Side-chain substitutions in a minibinder for an HPt domain

The starting design is a 78-residue minibinder that lays two helices against its target, an HPt domain-containing protein from Paracoccaceae. All structures and outcomes here are computed by a model, not measured.

Target: MIDWARIEELKAEVGEDAVAEVVEIFFEEVDEAMAALGSAGTPDALADALHFLKGSAQNVGMSDVAGACAAQEVDVRAGRRTAVDLPAIQTALRSARTELIQRLP

Starting binder: LSLKEKEKKKKKKERRRVIRLFFRGFFEIDKKFKKIIDDLEANGAATTTTIIIITTIKSILKQILRLIFIALLRALKP

Predicted complex (target, then binder):
């Protein structure tokens, strides 16, 4: 699920052409953060990577991505989770990318 | 490359750098303020008033970063 109200707000803030660039850079930063999740050696490193993904996704209106990261971040910081569910985040990312491609030029 | 093409590439490079700094800067602000709050809590110094003040300062800094980001991208329009 994409928060299209946030996408429209971003268009008003930076212009329609810049939104595509913002989203492109978002996915590049996401790829780096996903790699960091796969190699994280401490709970703090896991939580930091999840927080980065959550905040970045919120900024571009990717609500399902942000929600998946937020839920896991809470569990990691509370000591309830020691391993990240990467497939859940990857599934949310693929869904968001597909929805964007269908509706962005 | 013509002068027009060189200038366009330079602007695109600068816009991409600004966008990366925005995402990373948002994260760094959150991380620094979380560290401040965690340290206060660990030392028994976290009062309700202190947490509200720190959270308010964090929100103001994040809004300033957002406004700078918007201004820079508008200035770098192709």
């Amino acid at each position: 699920m994409i928060d299209w109200a946030r996408i429209e707000e971003l268009k008003a803030e930076v212009g329609e052409d810049a939104v595509a660039e913002v989203v492109e850079i978002f996915f590049e930063e996401v790829d780096e953060a996903m790699a960091a999740l796969g190699s994280a050696g401490t709970p703090d490193a896991l939580a930091d990577a999840l927080h980065f993904l959550k905040g970045s996704a919120q900024n571009v209106g990717m609500s399902d991505v942000a929600g998946a990261c937020a839920a896991q971040e809470v569990d990691v910081r509370a000591g309830r989770r020691t391993a990240v569910d990467l497939p859940a985040i990857q599934t949310a990312l693929r869904s968001a990318r597909t929805e964007l491609i269908q509706r962005l030029p | 490359l013509s002068l027009k093409e060189k200038e366009k590439k330079k602007k695109k490079k600068e816009r991409r750098r600004v966008i990366r700094l925005f995402f990373r800067g948002f994260f760094e602000i959150d991380k620094k303020f979380k560290k401040i709050i965690d340290d206060l809590e660990a030392n028994g110094a976290a009062t309700t008033t202190t947490i509200i003040i720190i959270t308010t300062i964090k929100s103001i800094l994040k809004q300033i970063l957002r406004l700078i980001f918007i201004a820079l991208l508008r200035a770098l329009k192709p």

On the binder's first helix, Phe23 nestles among target Val22, Ile25, Phe26, Phe52, Ser56 and Val60, flanked by binder Ile19 and Phe27. Binder Arg15, Arg16, Arg20 and Arg24 pair with target glutamates, while the second helix rests against target Glu13 and Val14. Each candidate carries substitutions in the template, the best binder so far.

How does F23I/D30T/I70R compare with the start?

Result: It ranks far lower. The pose shifts, with binder Ile23 no longer reaching target Phe52, Ser56 or Val60, and Thr30 lacking the hydrogen bond to target His51. Isoleucine may be too small for the hydrophobic pocket, though the substitutions cannot be separated.

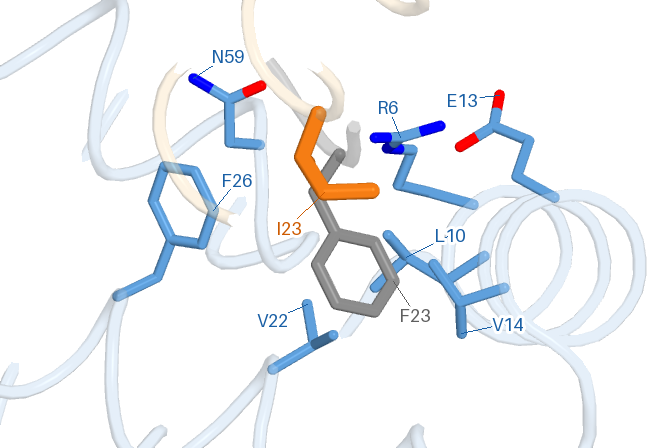
F23I near target Leu10, Val22 and Phe26, with the old binder laid onto the new pose, the old side chain gray, the new orange and target residues blue. Dashes in these pictures mark polar contacts in a single prediction; the text counts only contacts that most of the models share.

What does R20Y/K34E/I70V do?

Result: Predicted affinity falls sharply. Binder Glu34 pairs with target Arg77 but approaches the like-charged target Glu73. Binder positions 20 and 24 both lose their salt bridges, which probably outweighs the new pair.

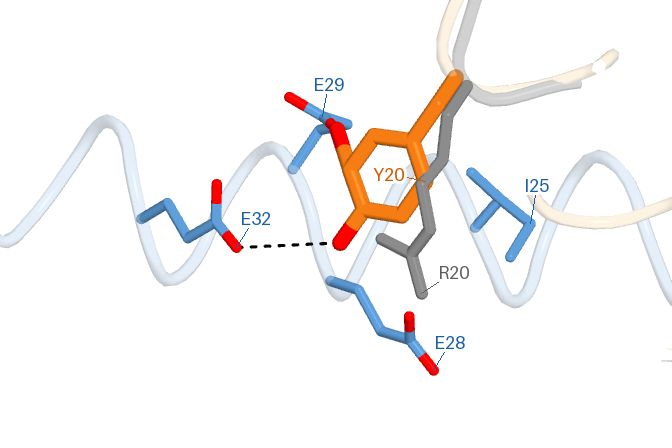
R20Y with target Ile25, Glu28, Glu29 and Glu32.

Where does K12L/F27Y rank?

Result: It ranks lower. Binder Leu12 only grazes target Glu21. Tyr27 keeps target His51 and Phe52 but loses contact with target Asp48, so its added hydroxyl may fit poorly here.

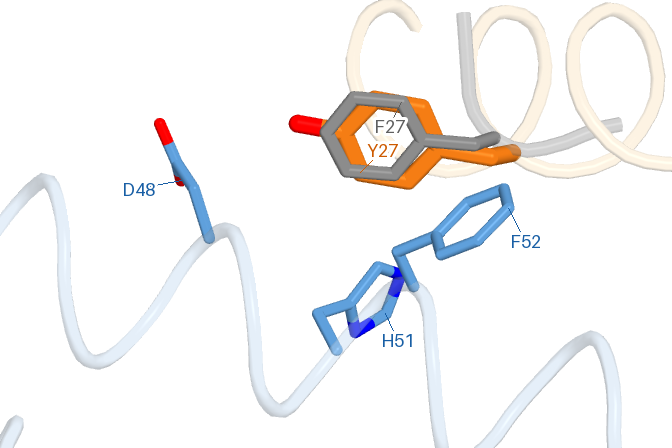
F27Y with target Asp48, His51 and Phe52.

What about R20H/F69L, one substitution on each helix?

Result: This candidate comes out behind in the prediction. Binder His20 hydrogen-bonds to target Glu28 and Glu29, but a mostly neutral ring may be a poor replacement for arginine's salt bridge. Binder position 69 is marginal before and after.

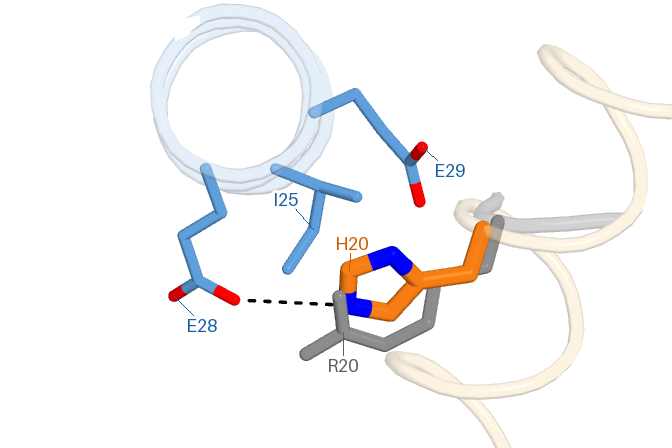
R20H with target Ile25, Glu28 and Glu29.

How does R16H/F27L/F69M fare?

Result: It ranks much lower, and the model cannot place it reliably. Gone are the binder arginine that paired with target Glu24 and Glu28 and the ring that lay against target His51 and Phe52. Either loss could matter.

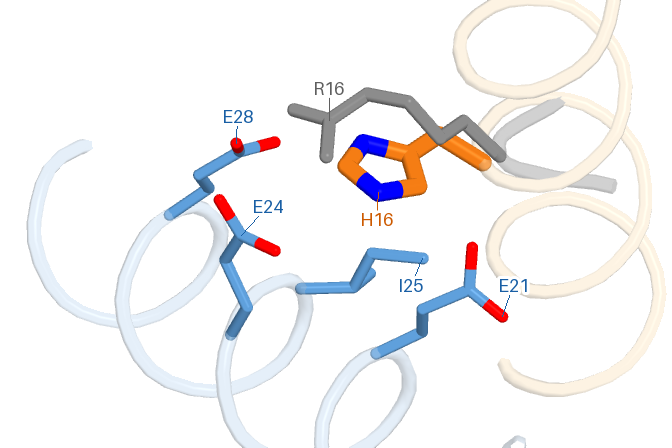
R16H with target Glu21, Glu24, Ile25 and Glu28.

What follows from R24E/F26M/R74S?

Result: Predicted affinity falls steeply. Binder Glu24 puts a negative charge where arginine paired with target Glu29 and Glu32, a likely source of repulsion. Ser74 also gives up the hydrogen bond to the backbone of target Glu13, while Met26 stays peripheral.

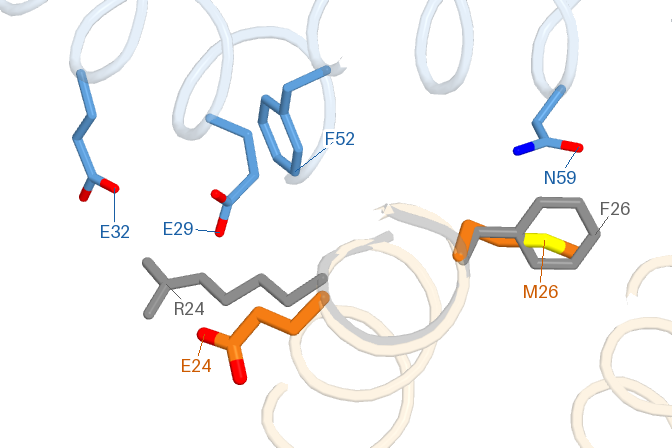
R24E and F26M with target Glu29, Glu32, Phe52 and Asn59.

How does K34F/I70K/L73F compare?

Result: It comes out far behind in the prediction. Binder Phe34 removes a positive charge beside target Arg77, and Phe73 extends to target Ala18. However, binder Asp30 and Arg74 lose their hydrogen bonds, and the extra packing apparently does not compensate.

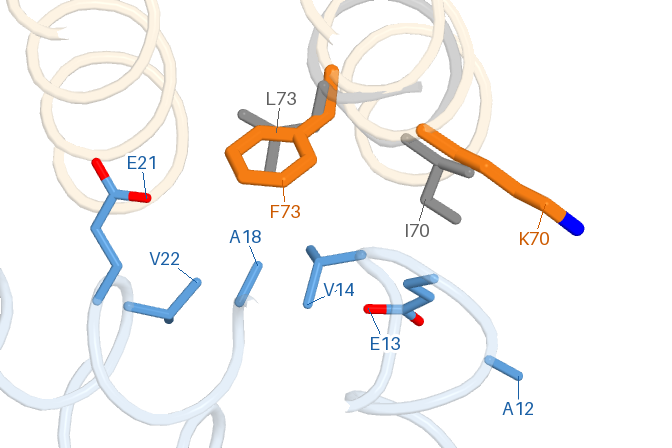
L73F and I70K with target Glu13, Val14 and Ala18.

What happens with two tyrosines, R16Y/R20Y?

Result: Predicted affinity falls a long way, and no dependable binding pose emerges. The binder arginines had paired with target Glu24, Glu28 and Glu29. Uncharged tyrosine cannot form those salt bridges, suggesting that this acidic stretch favors positive partners.

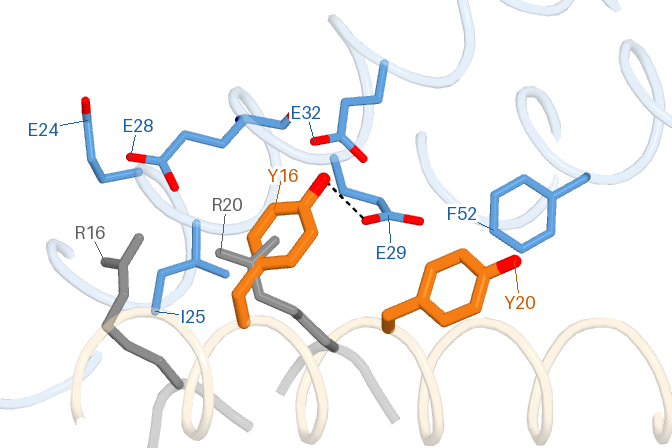
R16Y and R20Y with target Glu24, Ile25, Glu28 and Glu29.

Where does K12E/F23G/R74D land?

Result: It ranks far lower, with its placement uncertain. Glycine leaves no side chain for the pocket that binder Phe23 filled, and it tends to destabilize helices. Two charge reversals also make the binder less complementary to an acidic surface, so several causes are plausible.

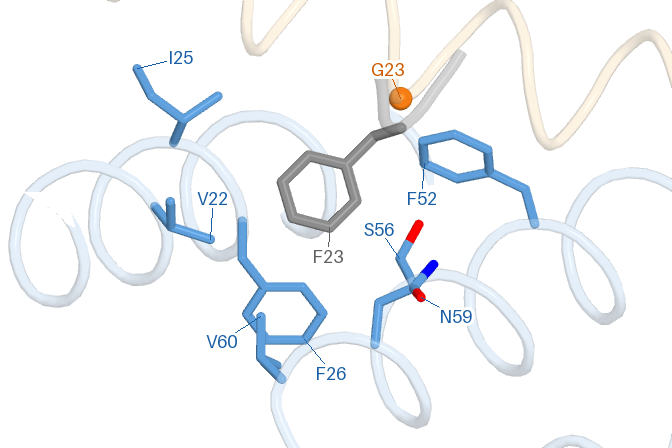
F23G, laid onto the earlier design's pose, with target Val22, Ile25, Phe26 and Phe52.

What is the effect of R24Q/F26R?

Result: The candidate ranks well below the template, and the model settles on no convincing arrangement. Binder Gln24 lacks the charge that engaged target Glu29 and Glu32, while Arg26 adds one near target Asn59. Without a pose, the cause stays open.

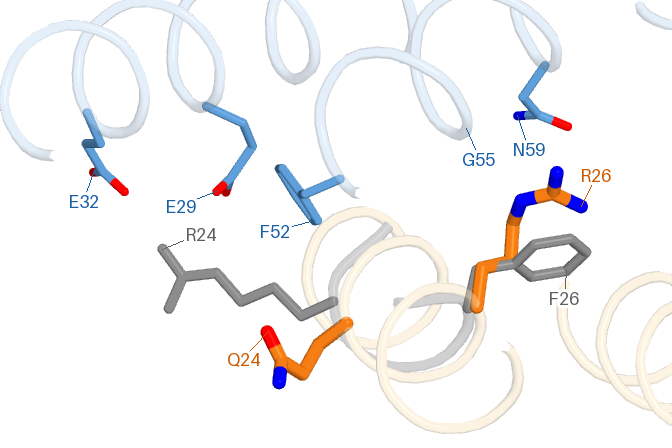
R24Q and F26R with target Glu29, Glu32, Phe52 and Asn59.

How does K31L/K34Q/R66M perform?

Result: There is a large fall in predicted affinity. Binder Gln34 and Met66 remove positive charges near target Arg77 and Arg6, but make little contact. Leu31 forfeits the salt bridge to target Asp48, and binder Asp30 loses its hydrogen bond, perhaps a greater cost than the repulsion relieved.

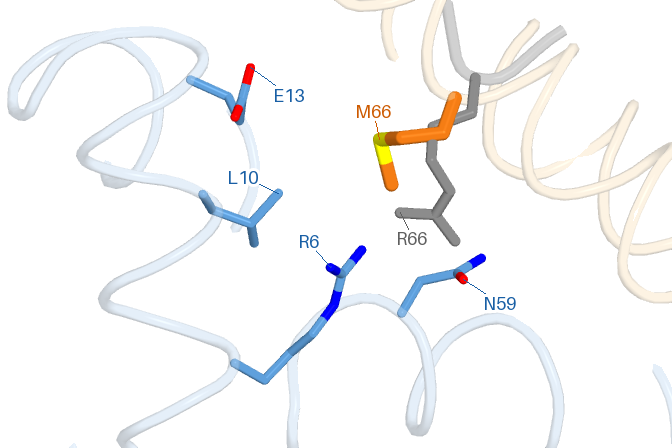
R66M with target Arg6, Leu10, Glu13 and Asn59.

What does D30E/K34R/F69Y bring?

Result: It ranks much lower. Binder Glu30 touches target His51 without hydrogen-bonding, possibly because it is too long. Arg34 pairs with target Glu73 but sits near the positive target Lys54 and Arg77, while Tyr69 leans on target Val14.

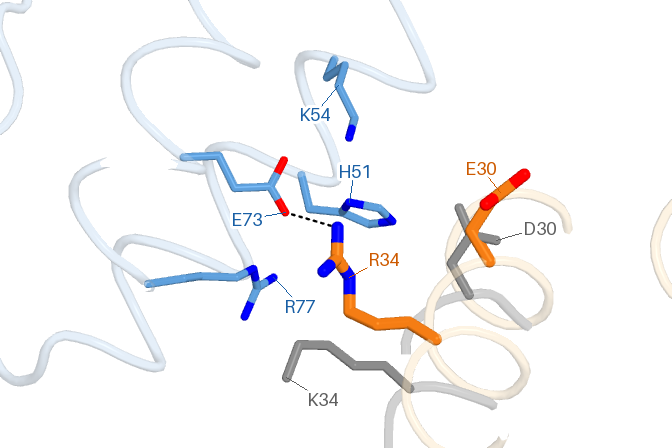
K34R and D30E with target His51, Lys54, Glu73 and Arg77.

How does R20I/F22Y/D30W turn out?

Result: It finishes far behind in the prediction, with no trustworthy pose. The substitutions remove the binder's Arg20 salt bridge to target Glu29 and its Asp30 bond to target His51, and add a hydroxyl beside target Asn59. Large hydrophobic groups may suit the two charged positions poorly.

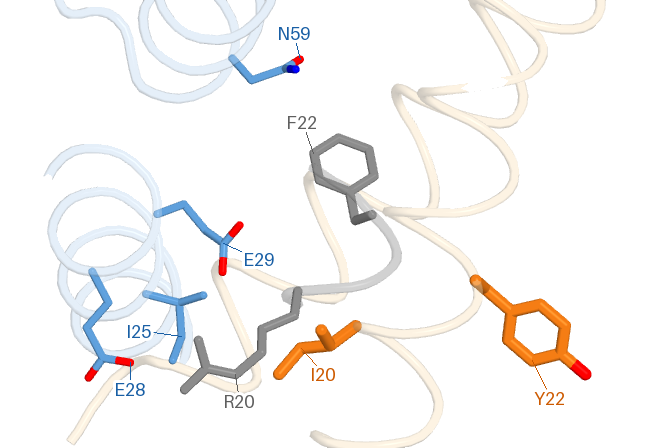
R20I and F22Y, laid onto the earlier design's pose, with target Ile25, Glu29 and Asn59.

Where does R24H/F26Q rank?

Result: It ranks higher and becomes the template. Binder His24 trades arginine's salt bridges for a hydrogen bond to target Glu29 and still lies against target Phe52, while Gln26 only brushes target Asn59. A full positive charge thus seems unnecessary at position 24. A polar ring may suit both neighbors, although neither substitution is tested alone.

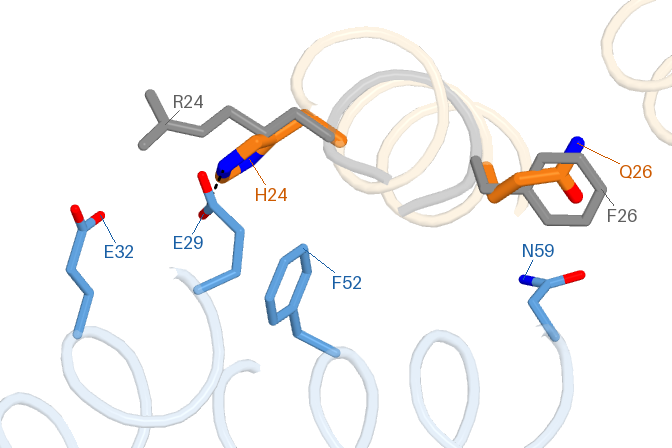
R24H and F26Q with target Glu29, Glu32, Phe52 and Asn59.

How does I19M/F27N compare with this template?

Result: Predicted affinity falls heavily, and the binder's position becomes uncertain. Flexible methionine replaces the isoleucine fitted against target Val22 and Ile25, and small, polar asparagine replaces the ring against target Phe52. Both could loosen the hydrophobic center.

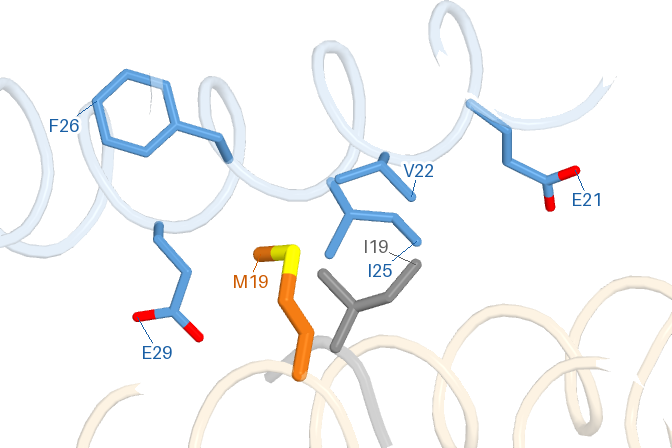
I19M with target Glu21, Val22 and Ile25.

What comes of F23Y/F27Y/F69L?

Result: The candidate ranks far lower. Binder Tyr23 hydrogen-bonds to the backbone of target Val22 but loses target Val60, suggesting that the pocket accommodates a hydroxyl poorly. Tyr27 keeps its neighbors this time, and Leu69 makes no steady contact. The bond from binder Asp30 to target His51 also disappears.

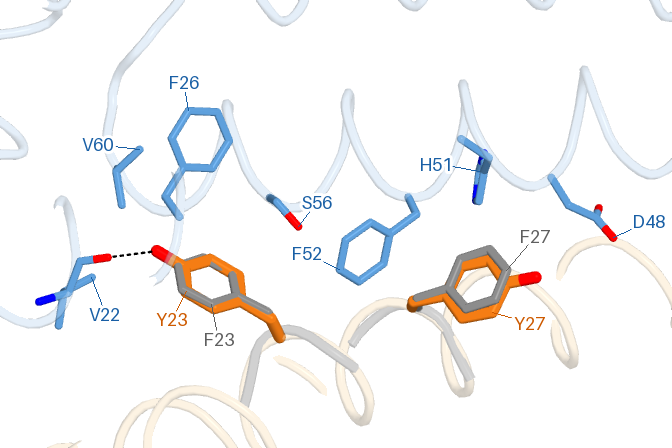
F23Y and F27Y with target Val22, His51, Phe52 and Val60.

What about I19V/Q26N, which shortens each side chain by a carbon?

Result: It comes out behind in the prediction. Binder Val19 retains target Val22 and Ile25 but no longer reaches target Glu21. Since Asn26 remains at the margin, reduced packing at position 19 is the likelier explanation.

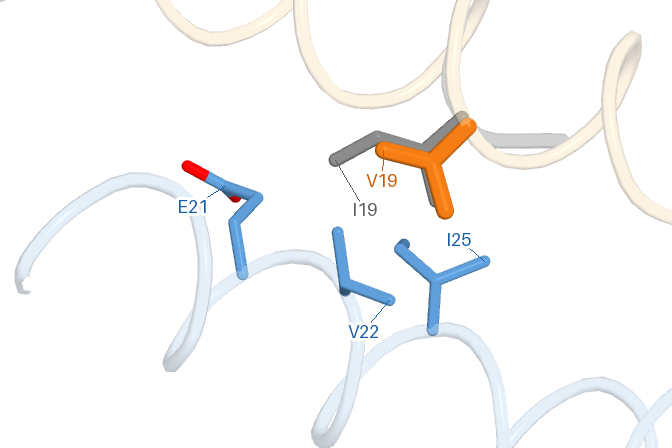
I19V with target Glu21, Val22 and Ile25.

How does K34R/R66K/L73M fare?

Result: Predicted affinity rises, and this becomes the template. Binder Arg34 gains a salt bridge to target Asp48, though it remains near target Arg77. Lys66 preserves the template's pairing with target Glu13, and Met73 still rests on target Val14. The new bridge may help, but K34R also appears in a lower-ranked candidate, where it pairs with target Glu73, so its value may depend on context.

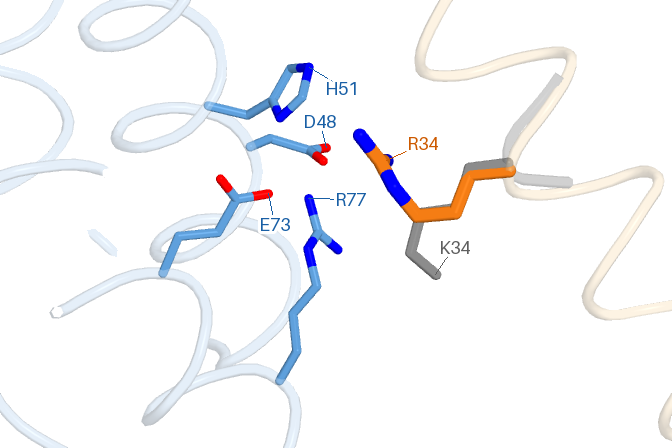
K34R with target Asp48, His51, Glu73 and Arg77.

The best design overall carries R24H/F26Q/K34R/R66K/L73M. It ranks far above the start, and its interface is predicted with confidence.

Final binder: LSLKEKEKKKKKKERRRVIRLFFHGQFEIDKKFRKIIDDLEANGAATTTTIIIITTIKSILKQILKLIFIALMRALKP

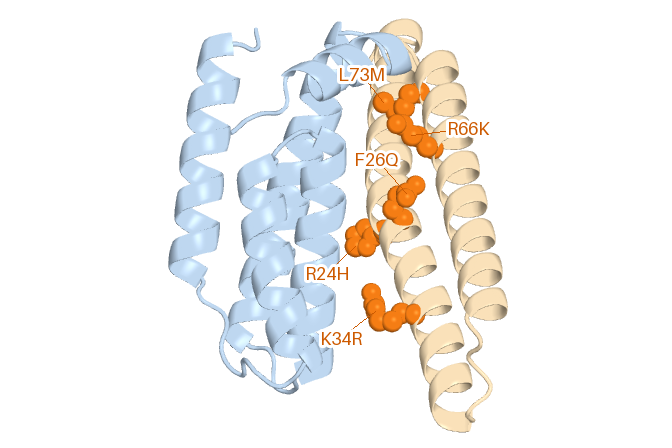
The final complex, with the target pale blue, the binder pale orange and side chains that differ from the start as orange spheres.

The predictions favor a hydrophobic center of binder Ile19, Phe23 and Phe27, covering the target surface around Val22, Ile25 and Phe52. Around it they favor binder Arg16 and Arg20 facing target Glu24, Glu28 and Glu29, Asp30 bonding to target His51, and positive side chains at 31 and 34 near target Asp48. Histidine at binder position 24 does well alongside glutamine at 26. On the second helix, the preferred design keeps nonpolar contact with target Val14, Lys66 beside target Glu13, and Arg74 bonded to the target backbone.

The predictions disfavor shrinking the central side chains or adding hydroxyls to them, removing the charges at binder positions 16 and 20, placing an acid at 24, and disturbing the bond to target His51. Because every candidate combines substitutions, these preferences are inferred from patterns and remain unproven for any single position.